# Fitting a minibinder to a bacterial DUF1801 protein

The surface covered by the binder was a patch of strands and surrounding loops, rich in tyrosines and edged with lysines. It belonged to a bacterial DUF1801 domain-containing protein, and the binder was a helical chain of 77 residues.

Target: MKAVAVSVDAYITGFPPATQAVLKQLRSVINTTARQAEEKISYGMPAFILHGKNLLYYAGYKNHVALYAIPNVKEFQKDYSKYKTSGKGTIQFPLDKPLPVTLIKRIVKYRIQQLTPKP

Starting binder: MDRKERIELMADILENSYDDDEDGVTELADEFKNIAPDYDELLELLYEVKKDDGRFSKKQKKILKRAIKEIKKRKKQ

A model of the two together, with the target as the first chain:
Amino acid sequence: MKAVAVSVDAYITGFPPATQAVLKQLRSVINTTARQAEEKISYGMPAFILHGKNLLYYAGYKNHVALYAIPNVKEFQKDYSKYKTSGKGTIQFPLDKPLPVTLIKRIVKYRIQQLTPKP
Amino acid sequence: MDRKERIELMADILENSYDDDEDGVTELADEFKNIAPDYDELLELLYEVKKDDGRFSKKQKKILKRAIKEIKKRKKQ
């Protein structure tokens, strides 16, 4: 049984260097788009928390990184079709291709809107 | 996190499934345990994921079975 990382930095350090670089880039894109969100480890993986709720999770794997809790809406269907996705709540980004930074920013912004209370 | 949200996260993690070797099964079981640390609740939630089997490939169903077996083994320790 593998110990749960105590911080996002510790989590990322446990991966091979190429995976670390991609995880750090993904972390940075989400962090700079959701500046008010808190970063923590949730369910054993990096998460961003906004308004007391989980905004997004991400994790590293052998050949990809994954983003969890993504919006399952028509606006993103064409964009998601370029990647491996559940069609529900997760999308995979292969380690050997550039991260789609603009798409990730759009996902984050949409999630922020979903979690923001209406007056 | 409510019960439905945890089931959906477990299903999404299964769809990011690892190789079906011993390391992949162990990693998947670890991720599931992090979502539901109590073994009885964990197994209950995983059986709910298993019910939604039209969503998963044959390989994913196989690795889910093996992860459940691994979790049952850990429960006995």

All structures and binding outcomes here were predicted by computer rather than measured. Each trial mutated the baseline, the best design up to that point.

## The two helices and the tyrosine patch

Trial 1 changed asparagine 34 to leucine in the binder's second helix, and was predicted to be damaging. The asparagine had rested against the target's Tyr43 and Gly44, whereas the variant could not be placed with confidence. This loop may prefer a polar neighbor.

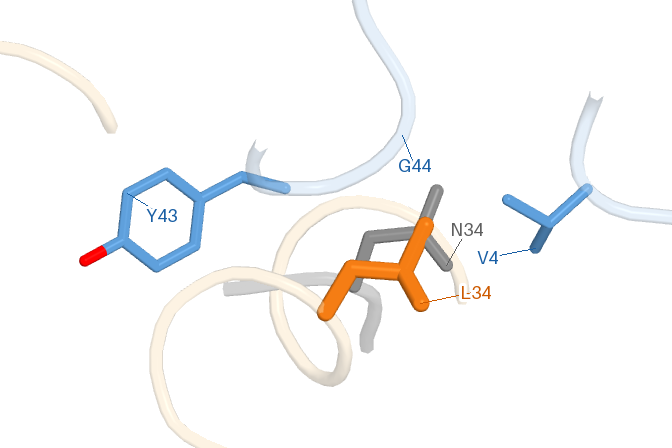
Asparagine 34 to leucine beside Val4, Tyr43 and Gly44, with the old side chain gray, the new one orange and target residues blue. Only one of the repeated predictions is pictured each time, with dashes for its possible hydrogen bonds; the text counts only contacts that most of the models share.

In trial 2, isoleucine 13 to methionine in the first helix was also predicted to be damaging. Isoleucine had lain against the target's Tyr68. With the longer, more flexible methionine, no reliable binding arrangement emerged.

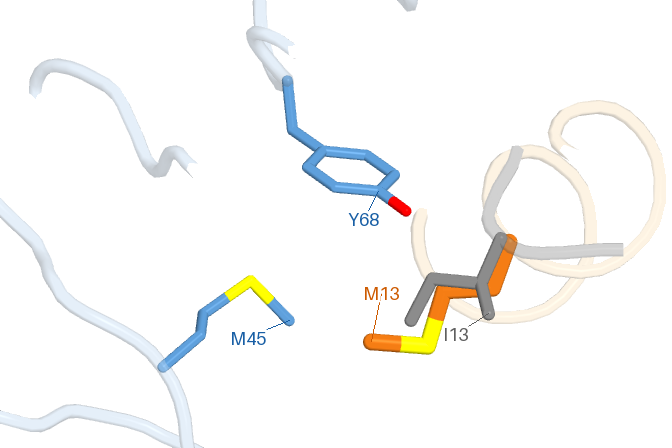
Isoleucine 13 to methionine, with the target's Met45 and Tyr68.

Trial 3 combined methionine 1 to tryptophan with isoleucine 13 to methionine. The pair was predicted to be advantageous and entered the baseline. The binder's Met13 now reached the target's Met45 as well as Tyr68, and its Leu9 also met Met45, extending the hydrophobic contact. Yet Met13 alone had been unfavorable, so the tryptophan evidently mattered. The contacts did not explain how: the original Met1 had only grazed the target's Tyr43, and Trp1 made no lasting contact.

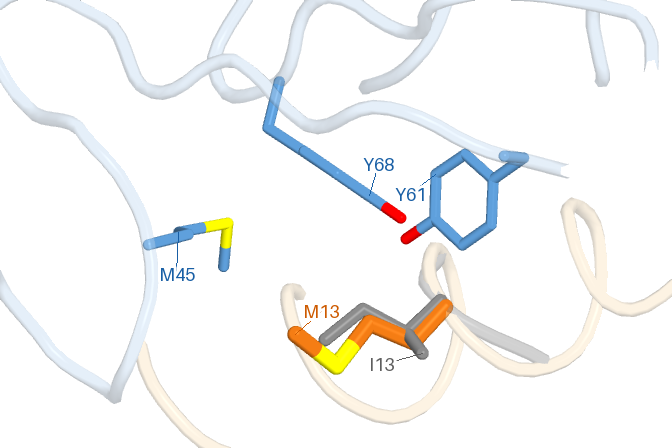
Isoleucine 13 to methionine, with the target's Met45, Tyr61 and Tyr68.

Trial 4 paired arginine 6 to leucine with isoleucine 35 to glutamine, and was predicted to be severely damaging. The original residues, one from each helix, had both leaned on the target's Tyr43, and the variant had no dependable placement. Disturbing the packing around that ring may have been costly, though neither mutation could be singled out.

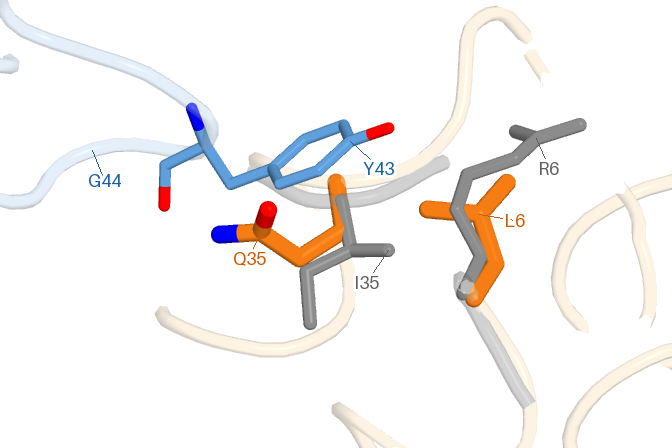
Isoleucine 35 to glutamine and arginine 6 to leucine, laid onto the earlier design's pose, with the target's Tyr43 and Gly44.

## The first helix and the loop beyond it

For trial 5, aspartate 12 to serine with tyrosine 18 to leucine, the prediction was damaging. Aspartate had fitted against the target's Tyr68, Gly89 and Thr90. The shorter serine kept Tyr68 and hydrogen-bonded to Thr90, but lost Gly89, while the binder's Asn16 gave up its own bond to Thr90. Neither residue at loop position 18 held a steady contact, so the visible changes centered on position 12, without proving it responsible.

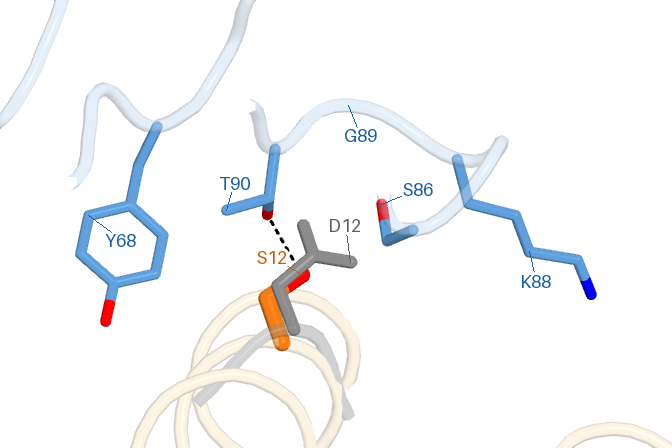
Aspartate 12 to serine, with the target's Tyr68, Ser86, Lys88, Gly89 and Thr90.

Trial 6, asparagine 16 to glycine, was predicted to be highly damaging. From just past the first helix, the asparagine had touched the target's Tyr61 and hydrogen-bonded to His64, Tyr68, Thr90 and Gln92. Glycine offers no side chain for such bonds and loosens the backbone, which may explain why its binding position was uncertain.

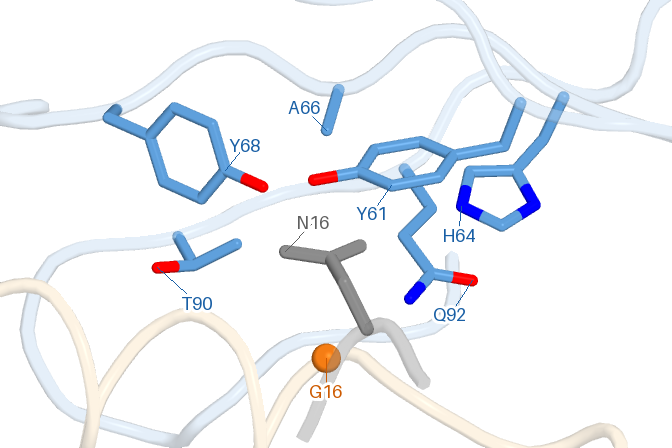
Asparagine 16 to glycine, with the target's Tyr61, His64, Ala66, Tyr68, Thr90 and Gln92.

Leucine 9 to alanine, in trial 7, was likewise predicted to be severely damaging. Leucine had nestled among the target's Tyr43, Met45, Tyr57 and Tyr68, and the variant found no convincing fit. Alanine's methyl group was probably too small to fill that hydrophobic hollow.

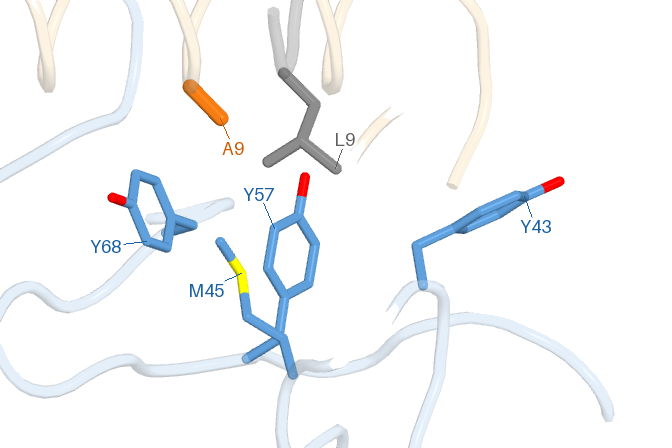
Leucine 9 to alanine, with the target's Tyr43, Met45, Tyr57 and Tyr68.

Trial 8 changed glutamate 8 to glutamine and glutamate 15 to tyrosine, a combination predicted to be advantageous and carried forward. Position 8, previously without a stable partner, now touched the target's Lys88. Glutamate 15 had hydrogen-bonded to the target's Ser86; tyrosine instead spread across Thr85, Ser86 and Gln92 and bonded to the Thr85 backbone. The binder's Asp12 also gained hydrogen bonds to Ser86 and the Gly89 backbone. A closer fit along this loop was a plausible cause, with the credit undivided.

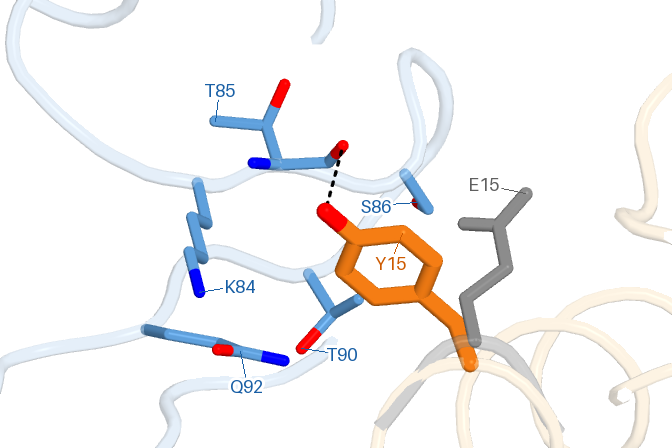
Glutamate 15 to tyrosine, with the target's Lys84, Thr85, Ser86, Thr90 and Gln92.

## Around the target's Tyr61

In trial 9, asparagine 16 to serine and glutamate 31 to lysine were together predicted to be advantageous, and both joined the baseline. Serine retained the contact with the target's Tyr61 and the hydrogen bonds to His64 and Tyr68, but not those to Thr90 and Gln92. In the second helix, lysine lay against Tyr61, which glutamate had only brushed; its long, positively charged side chain may suit an aromatic ring. The binder's Tyr15 left Thr85 and regained a backbone bond to Gln92. Asparagine's full network was thus dispensable, at least alongside Lys31.

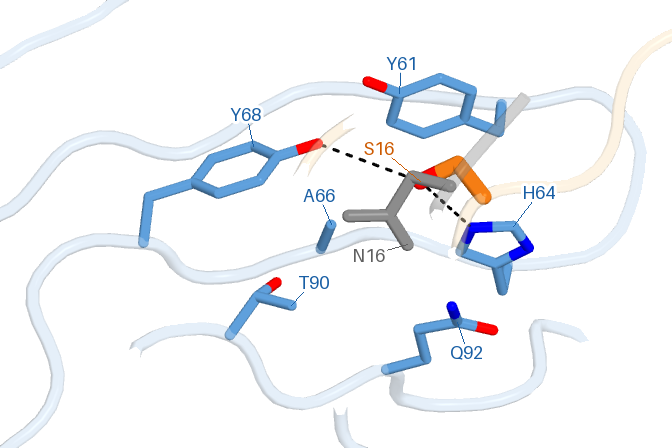
Asparagine 16 to serine, with the target's Tyr61, His64, Ala66, Tyr68, Thr90 and Gln92.

Trial 10 made a single mutation, tyrosine 18 to glutamate, which was predicted to be damaging. The tyrosine had by now settled against the target's Tyr61. Glutamate instead hydrogen-bonded to His64 and the backbone of Lys62 and Asn63, and the binder's Lys31 also left Tyr61. The new polar bonds apparently did not make up for uncovering that ring.

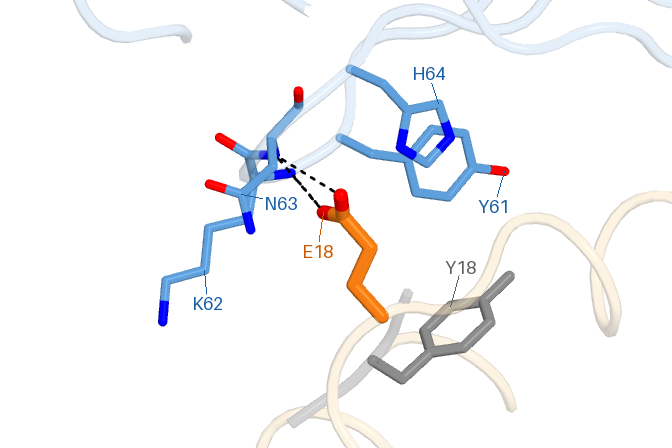
Tyrosine 18 to glutamate, with the target's Tyr61, Lys62, Asn63 and His64.

## The target's Tyr43 and the patch edges

Trial 11 combined lysine 33 to aspartate with isoleucine 35 to glycine, both in the second helix, and was predicted to be strongly damaging. Position 33 lost contact with the target's Met1, and glycine replaced isoleucine's packing against Tyr43 with a backbone hydrogen bond. The binder's Asp2 and Arg6 let go of Tyr43 as its Met10 and Met13 came into contact. Either the lost packing or a weakened helix could have contributed.

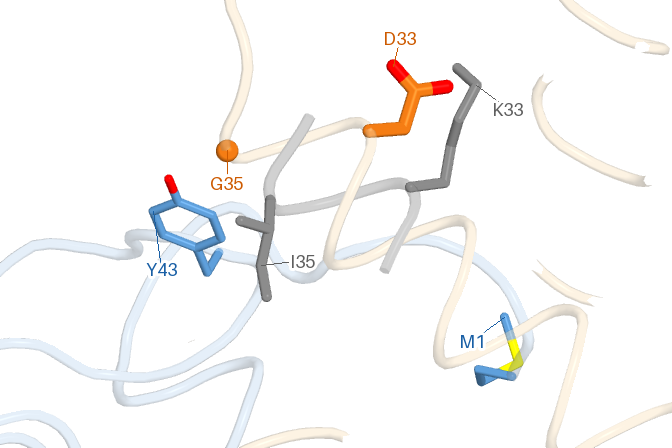
Isoleucine 35 to glycine and lysine 33 to aspartate, with the target's Met1 and Tyr43.

For glutamate 5 to methionine with leucine 9 to proline, in trial 12, the prediction was severely damaging. Glutamate had hydrogen-bonded to the target's Tyr57, and leucine had sat among Tyr43, Met45 and Tyr68. The variant had no trustworthy placement. Methionine cannot readily replace that bond, and proline tends to break helices, so both were suspect.

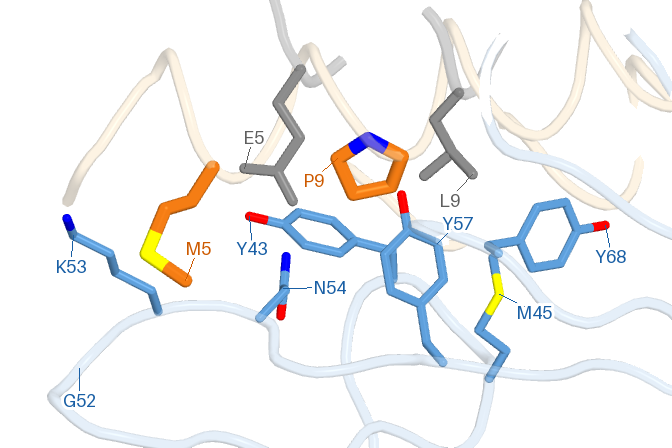
Leucine 9 to proline and glutamate 5 to methionine, with the target's Tyr43, Met45, Gly52, Lys53, Asn54, Tyr57 and Tyr68.

Trial 13 joined arginine 6 to glutamine with tyrosine 18 to glutamate, and was predicted to be damaging. Glutamate again traded the target's Tyr61 for Lys62, Asn63 and His64, while glutamine scarcely reached Tyr43. The binder also lost the hydrogen bond from Asp2 to Tyr43 and the salt bridge from Asp19 to Lys62. Since Glu18 was unfavorable alone, the glutamine's share remained unclear.

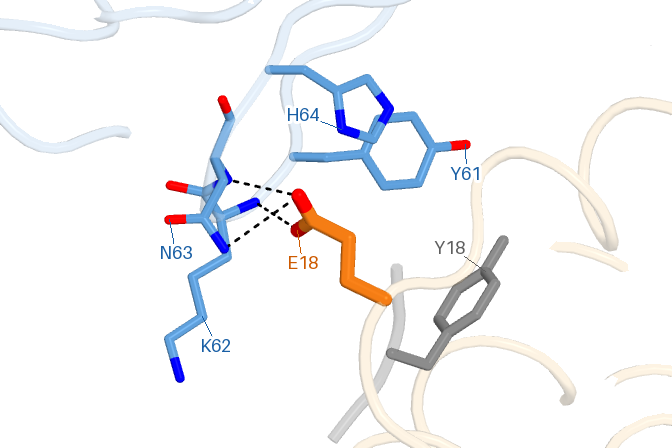
Tyrosine 18 to glutamate, with the target's Tyr61, Lys62, Asn63 and His64.

In trial 14, lysine 33 to phenylalanine was predicted to be advantageous, and it was kept. Both side chains touched the target's Met1, but an aromatic ring probably made a better partner for methionine than a charged lysine did. The improvement came despite the binder's Ser16 losing its hydrogen bond to the target's Tyr68.

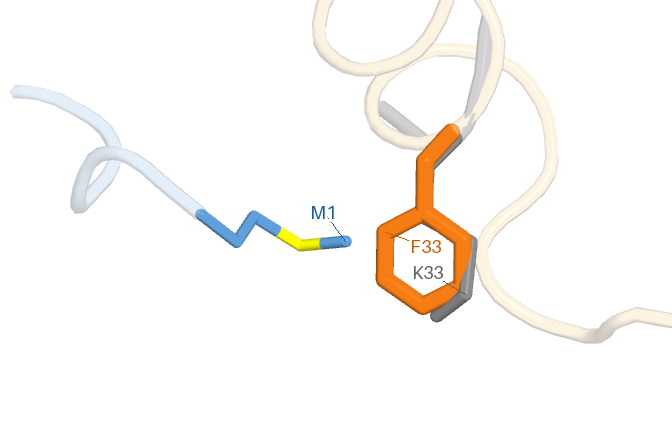
Lysine 33 to phenylalanine, with the target's Met1.

Trial 15, arginine 6 to tyrosine with leucine 9 to tryptophan, was predicted to be highly damaging. Arginine had lain along the target's Tyr43, and leucine against Tyr43, Met45 and Tyr68. No clear binding arrangement remained, perhaps because these large rings, one helical turn apart, crowded the site.

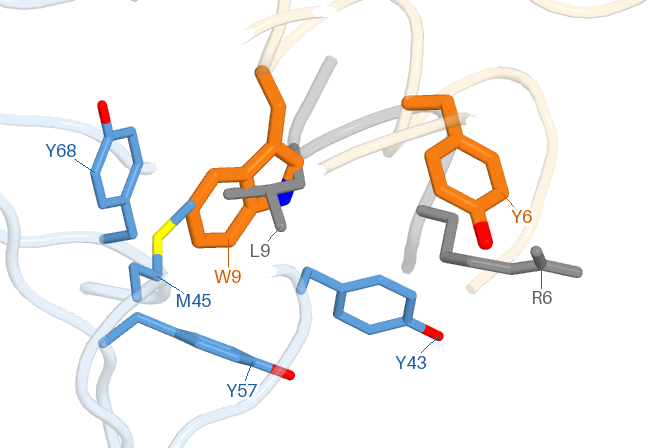
Leucine 9 to tryptophan and arginine 6 to tyrosine, with the target's Tyr43, Met45, Tyr57 and Tyr68.

In trial 16, glutamine 8 to threonine and serine 17 to aspartate were predicted to be tolerated, with essentially no change, so the baseline stayed. Position 8 lost a faint contact with the target's Gly89. Serine had only skimmed Tyr61 and His64, while aspartate formed a salt bridge with Lys84. The binder's Asp19 lost its bridge to Lys62, however, so the effects may have canceled.

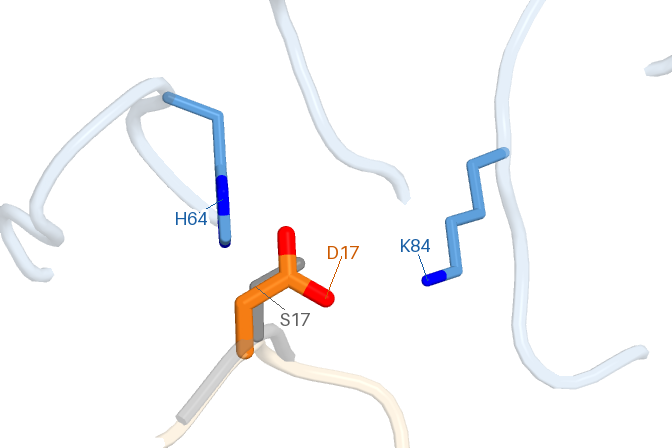
Serine 17 to aspartate, with the target's His64 and Lys84.

## The whole interface

The best design came from trial 14. It carried Trp1, Gln8, Met13, Tyr15, Ser16, Lys31 and Phe33, and its confidently modelled interface was predicted to be far better than the starting one.

Final binder: WDRKERIQLMADMLYSSYDDDEDGVTELADKFFNIAPDYDELLELLYEVKKDDGRFSKKQKKILKRAIKEIKKRKKQ

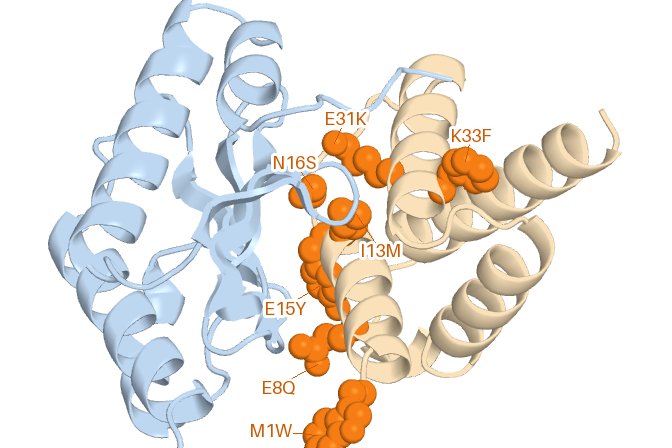
The final complex, with the target pale blue, the binder pale orange and side chains that differ from the start as orange spheres.

The predictions favored a medium-sized hydrophobic side chain, leucine, at binder position 9, against the target's Tyr43, Met45 and Tyr68. Methionine at 13 extended that patch, but was favored only together with Trp1. Designs that kept the binder's Arg6, Asn34 and Ile35 around Tyr43 fared better, although only position 34 was tested alone.

Further out, they favored aromatic rings at binder positions 18 and 33, against the target's Tyr61 and Met1, and a small hydrogen-bonding side chain at 16, facing His64. The binder's Asp12, Tyr15 and Lys31 also suited this surface, on the evidence of paired mutations. The changes to avoid were shrinking position 9, placing glycine at 16 or leucine at 34, and trading aromatic packing at 18 for extra hydrogen bonds. Proline or tryptophan at 9 and glycine or glutamine at 35 were also suspect, having appeared only in strongly disfavored pairs.